# Reading an antibody interface on PurS, mutation by mutation

The target is PurS, a subunit of the purine biosynthesis enzyme phosphoribosylformylglycinamidine synthase, from the Terrabacteria group. The site consists mostly of loops, bordered by strand and helix residues.

Target sequence: MEETFSVRVDVMLRQEINDPQGLAIANGLRELGYHEVSKVRAGKRIDLQLRAENAEDAITKADSMASSLLANLVIEDYSITLI

The binder is an antibody Fv, with this starting sequence: VH: QVQLQESGPGLVQPSQSLSITCTVSGFSRTHKLDHWVRQSPGKGLEWLGVIDNAGNILYNAAFISRLSISKDNSKSQVFFKMNSLQTNDTAIYFCVRVIGRDYALAYWGQGTLVTVSA VL: DVLMTQTPLSLPVSLGDQASISCRSSQTLDDDDGNKSFEWYLQKPGQSPKLLIYKVSNRASGVPDRFSGSGSGTDFTLKISRVEAADLGVYYCFQFIDYKYTFGGGTKLEIK

The predicted pose of the binder on its target:
Amino acid sequence: MEETFSVRVDVMLRQEINDPQGLAIANGLRELGYHEVSKVRAGKRIDLQLRAENAEDAITKADSMASSLLANLVIEDYSITLI
Amino acid sequence: QVQLQESGPGLVQPSQSLSITCTVSGFSRTHKLDHWVRQSPGKGLEWLGVIDNAGNILYNAAFISRLSISKDNSKSQVFFKMNSLQTNDTAIYFCVRVIGRDYALAYWGQGTLVTVSA
Amino acid sequence: DVLMTQTPLSLPVSLGDQASISCRSSQTLDDDDGNKSFEWYLQKPGQSPKLLIYKVSNRASGVPDRFSGSGSGTDFTLKISRVEAADLGVYYCFQFIDYKYTFGGGTKLEIK
């Protein structure tokens, strides 16, 4: 018996990869006077609904989707959260 | 456990193309990245390129003009092709799989020796 | 490109000695979370390289605690507190900061 689960996939550049978008945002915030900003990193949030037998199955299916399509693993990493 | 095995031609002549197939077997949850690395007496270990499960690719810039990596997920195979071989391309060629979030090169094939000789 | 310079190229030892191997990168390998894109590999004769240390200092599964990694920025060190015959071979450092994948040139640990 399957249920519908809401899953969040957060896709970010890997930590060792420079983030030009994050740097540009940080610089912009500092020029606006937010000098407390030290670092910014930007990414994608992908929210999806899927049918699965249980929560563990839902995460396993989402992991397969992320590694097959949602993330470019050459430069990105991802995390999965049930919501 | 994950096992990788390279299958290549052994001996090739200069100017010919090299094709190697990496066949992956054994227990695996989800693979993340497949790398190609070679080892030669003159240059030691050299990273050549990487492909992910979706077919995204990055090549070593020194090889990009003559290197092609591809894969067939349904057969658990990764393919390596390099054109215009020279004698200094003589090396042991490895496929390497990353499956962890630490991105460590954890699973190496045994390597296949490719000798380029006139 | 990121250059990785290992020293020494050859390190002759007696069994039971302490050994120290250095690797220097041409740019910093520190990242935002303190995680470091730096690893050590050992290749024994006739074998493929095997992961010893990842993220600078974490021992891979099955690696004895006589192996320790340290360093930051551009300077990294692998220490072996008591060399055993099984430790002989070629040690490689490896980094992957910002799409740039580079092995060091290797350090051969061998018997005097």
């Amino acid at each position: 018996m399957e249920e519908t689960f809401s899953v969040r996939v957060d896709v970010m550049l890997r930590q060792e990869i420079n983030d030009p978008q994050g740097l540009a945002i940080a610089n912009g915030l500092r020029e606006l006077g937010y000098h407390e900003v030290s670092k910014v990193r930007a990414g994608k949030r992908i929210d999806l609904q899927l049918r699965a037998e249980n929560a563990e199955d839902a995460i396993t299916k989402a992991d397969s989707m992320a590694s097959s399509l949602l993330a470019n693993l050459v430069i990105e990493d991802y995390s999965i959260t049930l919501i | 456990q994950v096992q990788l095995q390279e299958s290549g031609p052994g001996l090739v002549q200069p100017s010919q193309s090299l094709s190697i197939t990496c066949t992956v077997s054994g227990f695996s949850r989800t693979h993340k990245l497949d790398h190609w690395v070679r080892q030669s007496p003159g240059k030691g270990l050299e990273w050549l390129g990487v492909i992910d499960n979706a077919g995204n690719i990055l090549y070593n810039a020194a090889f990009i003009s003559r290197l092609s990596i591809s894969k067939d997920n349904s057969k658990s195979q990764v393919f390596f092709k390099m054109n215009s071989l020279q004698t200094n391309d003589t090396a042991i060629y490895f496929c390497v799989r990353v499956i962890g979030r630490d991105y460590a090169l954890a699973y190496w094939g045994q390597g296949t020796l490719v000798t380029v000789s006139a | 490109d990121v250059l990785m310079t290992q020293t020494p190229l050859s390190l002759p030892v007696s069994l039971g000695d302490q050994a120290s191997i250095s690797c220097r990168s041409s740019q910093t390998l520190d990242d935002d979370d303190g995680n470091k894109s730096f690893e050590w590999y050992l290749q024994k004769p006739g074998q493929s390289p095997k992961l010893l240390i990842y993220k600078v200092s974490n021992r891979a599964s099955g690696v004895p605690d006589r192996f320790s990694g340290s360093g930051s920025g551009t300077d990294f060190t692998l220490k072996i507190s008591r060399v055993e015959a099984a430790d002989l071979g070629v040690y490689y450092c490896f980094q992957f900061i910002d799409y740039k994948y580079t092995f060091g040139g290797g350090t051969k640990l061998e018997i005097k």

Binder residues are marked VH or VL and numbered sequentially along each chain, not by an antibody scheme. All structures and binding changes here are computed predictions rather than observations. Each variant is made from and compared with the working design, the best so far, and only improvements are carried forward.

## 1. VL I97L

VL Ile97, in CDR-L3, rests against target Glu16. Does I97L make the predicted association less stable?

No, modelled stability is about the same, and the starting design stays. Leucine also meets Glu16, so either isomer seems to suit this spot. Elsewhere, VH Thr30 gains contacts with target Asp63, Ser64 and Ser67, without evident benefit.

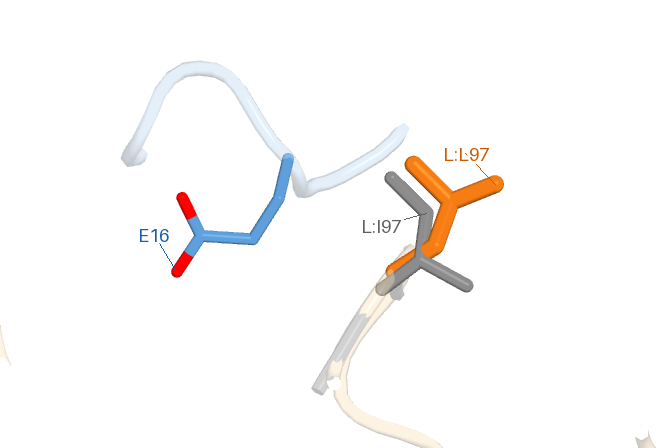
VL I97L beside target Glu16, with the old side chain gray, the new one orange and the target residue blue. Each close-up shows one of several predicted models, with close polar atoms joined by dashes; the text counts only contacts that most of the models share.

## 2. VH V50W/VL F96R

VH Val50, in CDR-H2, touches target Val74, while VL Phe96, in CDR-L3, touches target Glu16. Might the V50W/F96R variant be expected to bind more poorly?

Yes, far poorer binding is expected. No reliable pose emerges. Tryptophan may crowd Val74, or arginine may be repelled by nearby target Arg14, but the two effects cannot be separated.

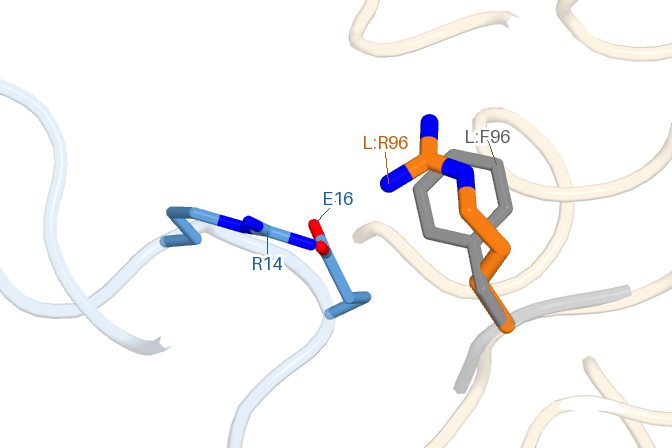
VL F96R, overlaid on the working design's pose, with target Arg14 and Glu16.

## 3. VL D32Q/D98K

VL Asp32, in CDR-L1, touches target Lys39 and forms a salt bridge with Arg41. VL Asp98, in CDR-L3, hydrogen-bonds to target Asn18 and the Glu16 backbone. Is the D32Q/D98K variant predicted to bind more strongly?

No, it is predicted to bind more weakly. Its placement is uncertain, though losing the salt bridge or disturbing the Asn18 bonds could be responsible.

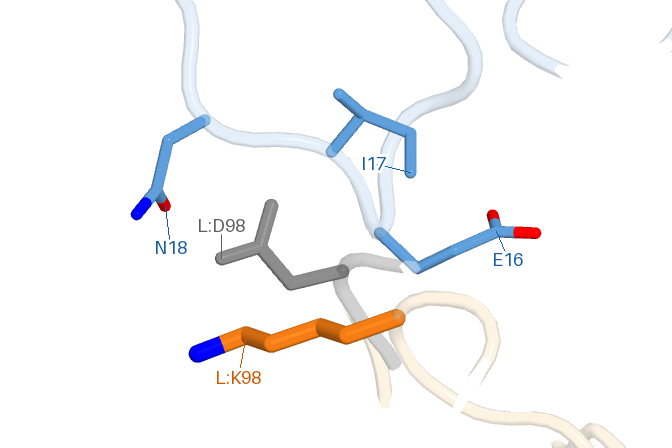
VL D98K with target Glu16, Ile17 and Asn18.

## 4. VH T30A/VL D31G

VH Thr30, in CDR-H1, only grazes target Asp63 and Ser67, and VL Asp31, in CDR-L1, lies against target Gln15. Briefly: T30A/D31G and predicted binding?

Essentially no effect. VH Ala30 touches Asp63 and hydrogen-bonds to Ser67 through its backbone, while VL Gly31 has no lasting contact. Neither original side chain seems essential, although opposing effects could cancel.

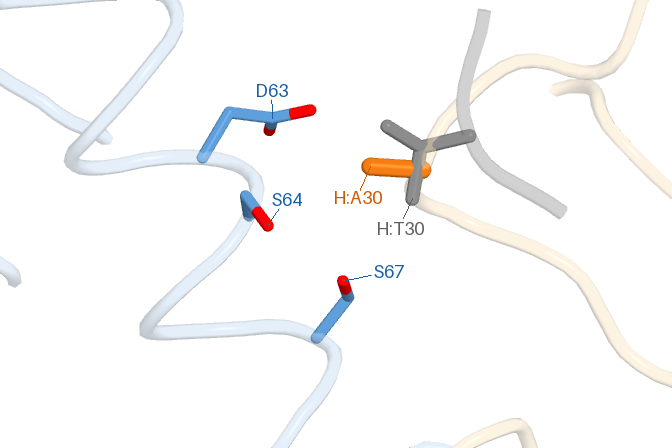
VH T30A with target Asp63, Ser64 and Ser67.

## 5. VH N56T/Y103K

VH Asn56, in CDR-H2, contacts target Asn72. VH Tyr103, in CDR-H3, lies against target Arg14 and Asp77, hydrogen-bonding to the latter. Does N56T/Y103K make the modelled association less stable?

Yes, it becomes much less stable in the prediction. There is no dependable pose to inspect. Losing the tyrosine ring may hurt, as may placing a branched threonine beside Asn72.

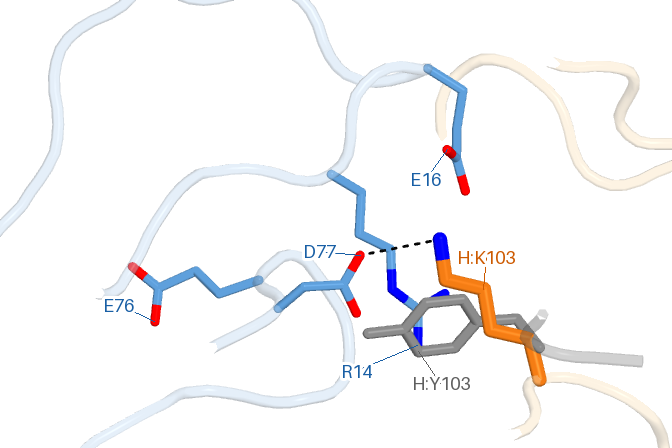
VH Y103K with target Arg14, Glu16, Glu76 and Asp77.

## 6. VH K32R

VH Lys32, in CDR-H1, touches target Leu73 and hydrogen-bonds to Tyr78. Might K32R be expected to weaken binding?

No; predicted binding is similar. Arginine exchanges those contacts for a salt bridge with target Asp77, apparently an even trade.

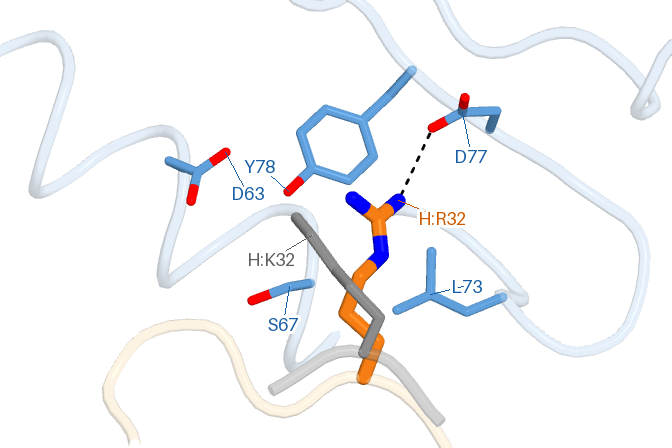
VH K32R with target Asp63, Ser67, Leu73, Asp77 and Tyr78.

## 7. VH T30Y

VH Thr30 sits just within reach of target Asp63 and Ser67. Is the T30Y variant predicted to bind more strongly?

No, it appears comparable. Tyrosine merely brushes Asp63, suggesting that extra bulk finds little to hold here. Meanwhile, VH His31 replaces VH Arg101 in packing against target Tyr78.

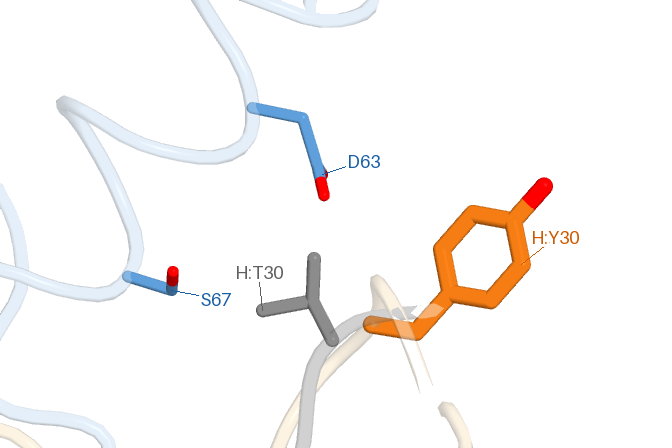
VH T30Y with target Asp63 and Ser67.

## 8. VL D31E

VL Asp31 contacts target Gln15. In brief, what does D31E do to computed binding?

Very little. The longer acid touches target Glu16 instead, and VH His31 gains contact with target Tyr78. Setting one acidic residue beside another probably offers no advantage.

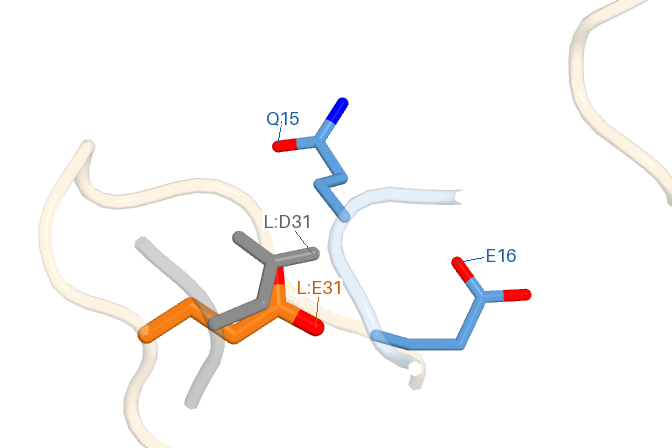
VL D31E with target Gln15 and Glu16.

## 9. VH R101V

VH Arg101, in CDR-H3, forms a salt bridge with target Asp77, leans on Tyr78 and hydrogen-bonds to its backbone. Does R101V destabilize the predicted complex?

No, computed stability is about the same. Yet valine makes no persistent target contact. The contacts do not explain this result, a reminder that a salt bridge need not bring a net gain.

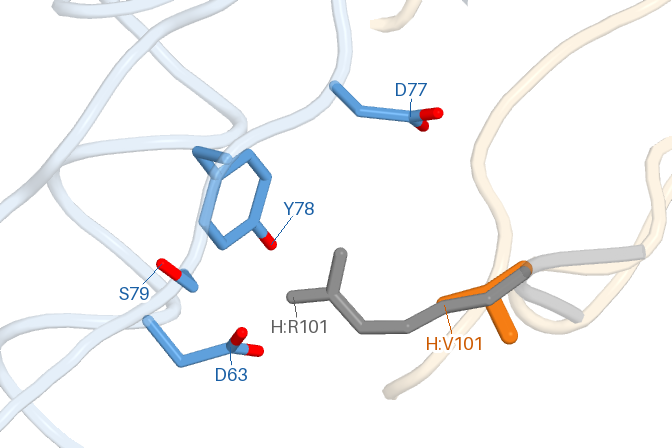
VH R101V with target Asp63, Asp77, Tyr78 and Ser79.

## 10. VH K32N/Y103E

VH Lys32 meets target Leu73 and Tyr78, and VH Tyr103 meets target Arg14 and Asp77. Might the K32N/Y103E variant be expected to bind more poorly?

Yes, poorer binding is expected. The antibody cannot be placed with confidence. Glutamate may be repelled by target Glu76 and Asp77, though K32N could also contribute.

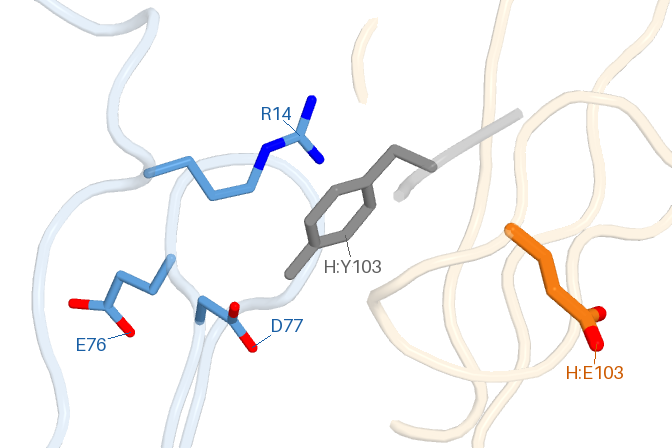
VH Y103E, overlaid on the working design's pose, with target Arg14, Glu76 and Asp77.

## 11. VH D52T

VH Asp52, in CDR-H2, hydrogen-bonds to the backbone of target Leu73 and touches Val74. Is D52T predicted to strengthen binding?

No, predicted binding is far weaker. No trustworthy pose results. Aspartate's carboxylate probably meets the target backbone with a geometry that the shorter, branched threonine cannot reproduce.

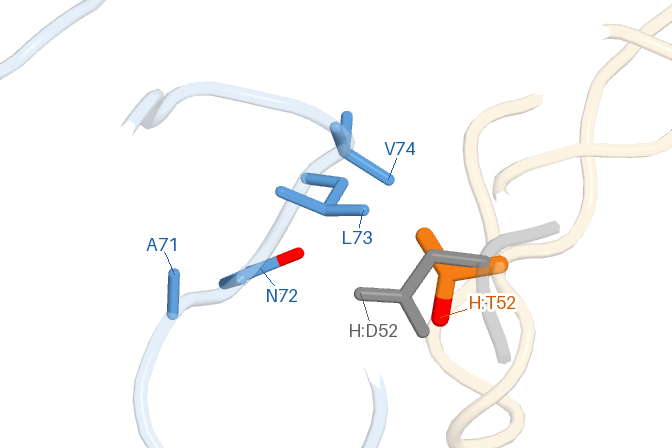
VH D52T with target Ala71, Asn72, Leu73 and Val74.

## 12. VL D31Y/D33G

In CDR-L1, VL Asp31 and Asp33 both touch target Gln15, and Asp33 also hydrogen-bonds to it. Briefly: D31Y/D33G and predicted binding?

The pair improves it, and this variant becomes the working design. VL Tyr31 spreads across target Gln15, Glu16, Ile17 and Asn18, while VL Gly33 grazes target Lys39. The broad ring, a more flexible loop or less negative charge near Glu16 may help; neither mutation is tested alone.

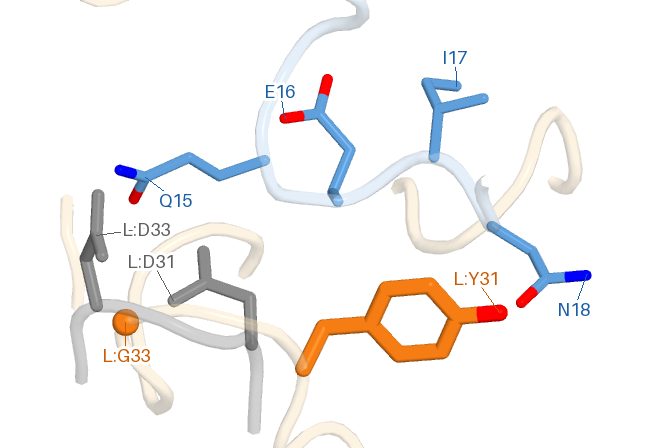
VL D31Y/D33G with target Gln15, Glu16, Ile17 and Asn18.

## 13. VH K32R/L33A

In CDR-H1, VH Lys32 now only brushes target Leu73, while VH Leu33 nestles against Leu73 and Val74. Does K32R/L33A make the predicted association less stable?

Yes, modelled stability falls. VH Arg32 touches Leu73 and hydrogen-bonds to target Tyr78, but VH Ala33 keeps no regular contact. Because K32R alone is neutral in the starting design, lost hydrophobic packing at VH position 33 is the likelier cause.

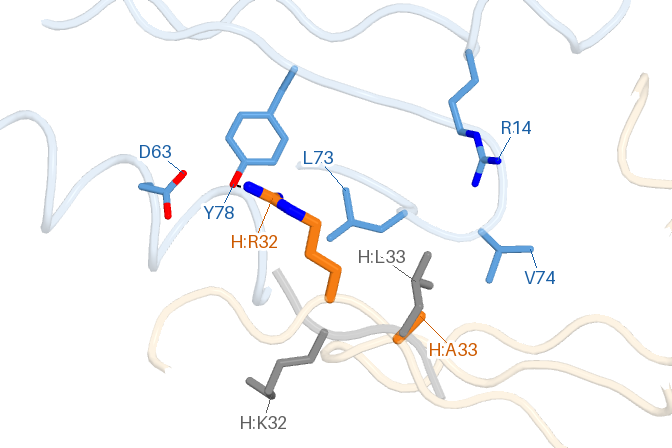
VH K32R/L33A with target Arg14, Asp63, Leu73, Val74 and Tyr78.

## 14. VL Y99F

VL Tyr99, in CDR-L3, sits against target Ile17 and Ile75. Might the Y99F variant be expected to bind more poorly?

No; similar binding is expected, and tyrosine stays. Phenylalanine touches both isoleucines too, suggesting that the ring matters more than its hydroxyl.

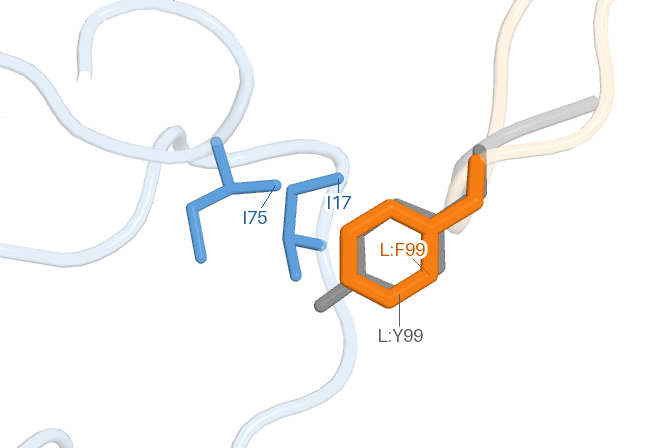
VL Y99F with target Ile17 and Ile75.

## 15. VL L29S

VL Leu29, in CDR-L1, has no consistent contact with the target. Is the L29S variant predicted to bind more strongly?

Yes, stronger binding is predicted, and L29S joins the working design. Serine touches target Glu16, VL Ser37 gains a backbone hydrogen bond to Glu16, and VL Phe96 reaches target Arg14 and Ile17. Packing is lost between VL Ile97 and Glu16, and between VL Asp98 and target Asn18. The smaller residue may let the light-chain loops settle differently against the target.

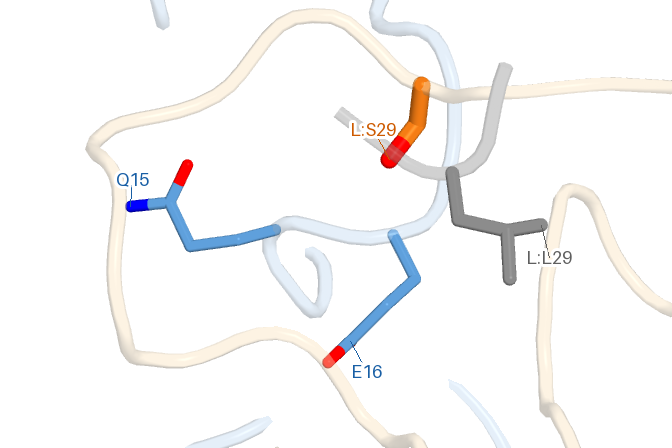
VL L29S with target Gln15 and Glu16, the earlier binder overlaid on the variant's pose.

## 16. VH D52W

VH Asp52 now touches target Leu73 and still hydrogen-bonds to its backbone. In brief, what does D52W do to computed binding?

It impairs it severely. The antibody adopts a different pose, with tryptophan against target Ile59, Thr60 and Asp63 and hydrogen-bonded to Thr60. Since the small threonine also fares badly, losing aspartate's bond is a likelier explanation than bulk alone.

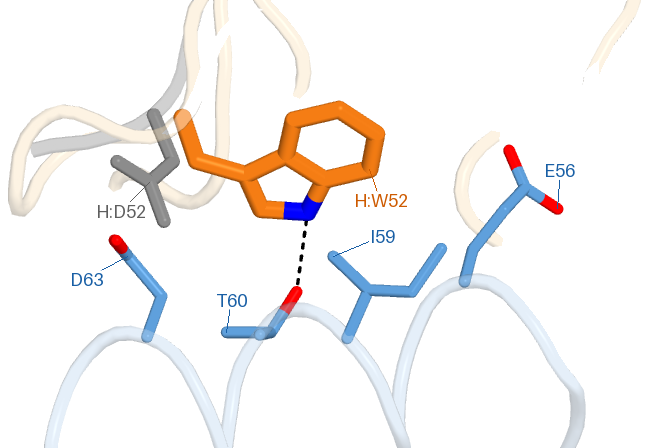
VH D52W with target Glu56, Ile59, Thr60 and Asp63, the earlier binder overlaid on the variant's pose.

## 17. VH Y103R

VH Tyr103 lies against target Arg14 and Asp77, hydrogen-bonding to Asp77 and the Glu76 backbone. Does Y103R make the predicted association less stable?

No, the modelled association becomes more stable, and the mutation is kept. Arginine takes over the Asp77 salt bridge from VH Arg101 and hydrogen-bonds to the backbones of target Leu73 and Glu76. These bonds seem to outweigh its contact with the like-charged Arg14. Lysine lacks arginine's forked array of hydrogen-bond donors, which may explain the contrast with N56T/Y103K, although that variant also differs elsewhere.

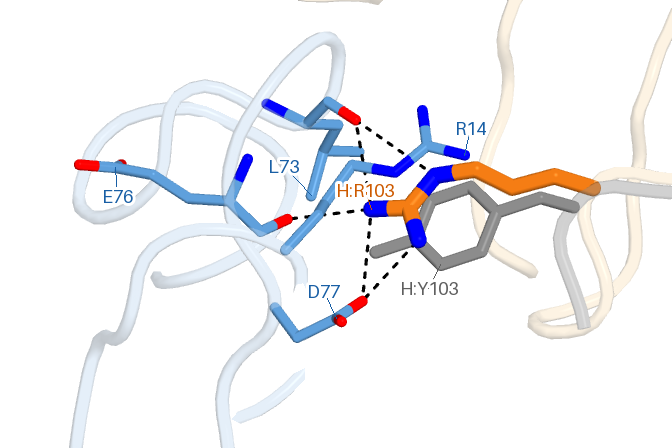
VH Y103R with target Arg14, Leu73, Glu76 and Asp77.

## The resulting design

The best design overall carries VH Y103R and VL L29S/D31Y/D33G. It is predicted to bind far better than the start, with moderate confidence in the modelled interface.

Final sequence: VH: QVQLQESGPGLVQPSQSLSITCTVSGFSRTHKLDHWVRQSPGKGLEWLGVIDNAGNILYNAAFISRLSISKDNSKSQVFFKMNSLQTNDTAIYFCVRVIGRDRALAYWGQGTLVTVSA VL: DVLMTQTPLSLPVSLGDQASISCRSSQTSDYDGGNKSFEWYLQKPGQSPKLLIYKVSNRASGVPDRFSGSGSGTDFTLKISRVEAADLGVYYCFQFIDYKYTFGGGTKLEIK

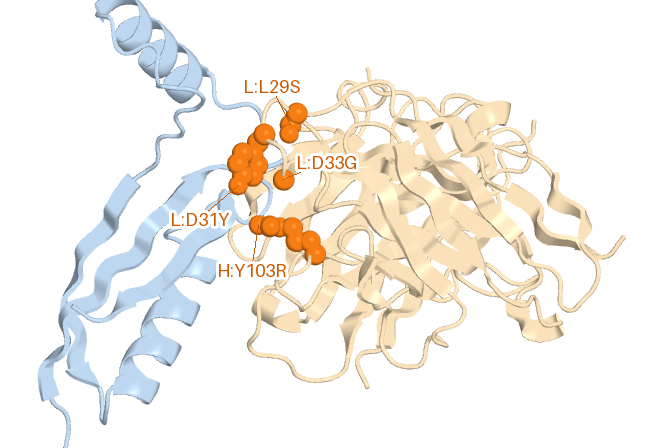
The whole final complex, with the target pale blue, the binder pale orange and side chains that differ from the start as orange spheres.

## What PurS wants from a binder

Around target Leu73 and Val74, the predictions favor aspartate at VH 52 to bond with the backbone, flanked by aliphatic residues: VH Leu33, Val50 and the untested Leu58. At VH 103 they favor arginine, which reaches both target Asp77 and the nearby backbone.

Along target Arg14 to Asn18, they favor a less acidic CDR-L1, with a small serine at VL 29 and the pairing of VL Tyr31 with Gly33. Aromatic rings at VL 96 and 99 cover target Ile17, and either tyrosine or phenylalanine serves at 99.

VH 30, VH 101 and VL 97 tolerate the changes tried in the starting design. The predictions argue most clearly against replacing VH Asp52. On the weaker evidence of paired mutations, they also discourage trimming VH Leu33, enlarging VH Val50, placing lysine or glutamate at VH 103, removing the acid at VL 32, and putting positive charge at VL 96 or 98.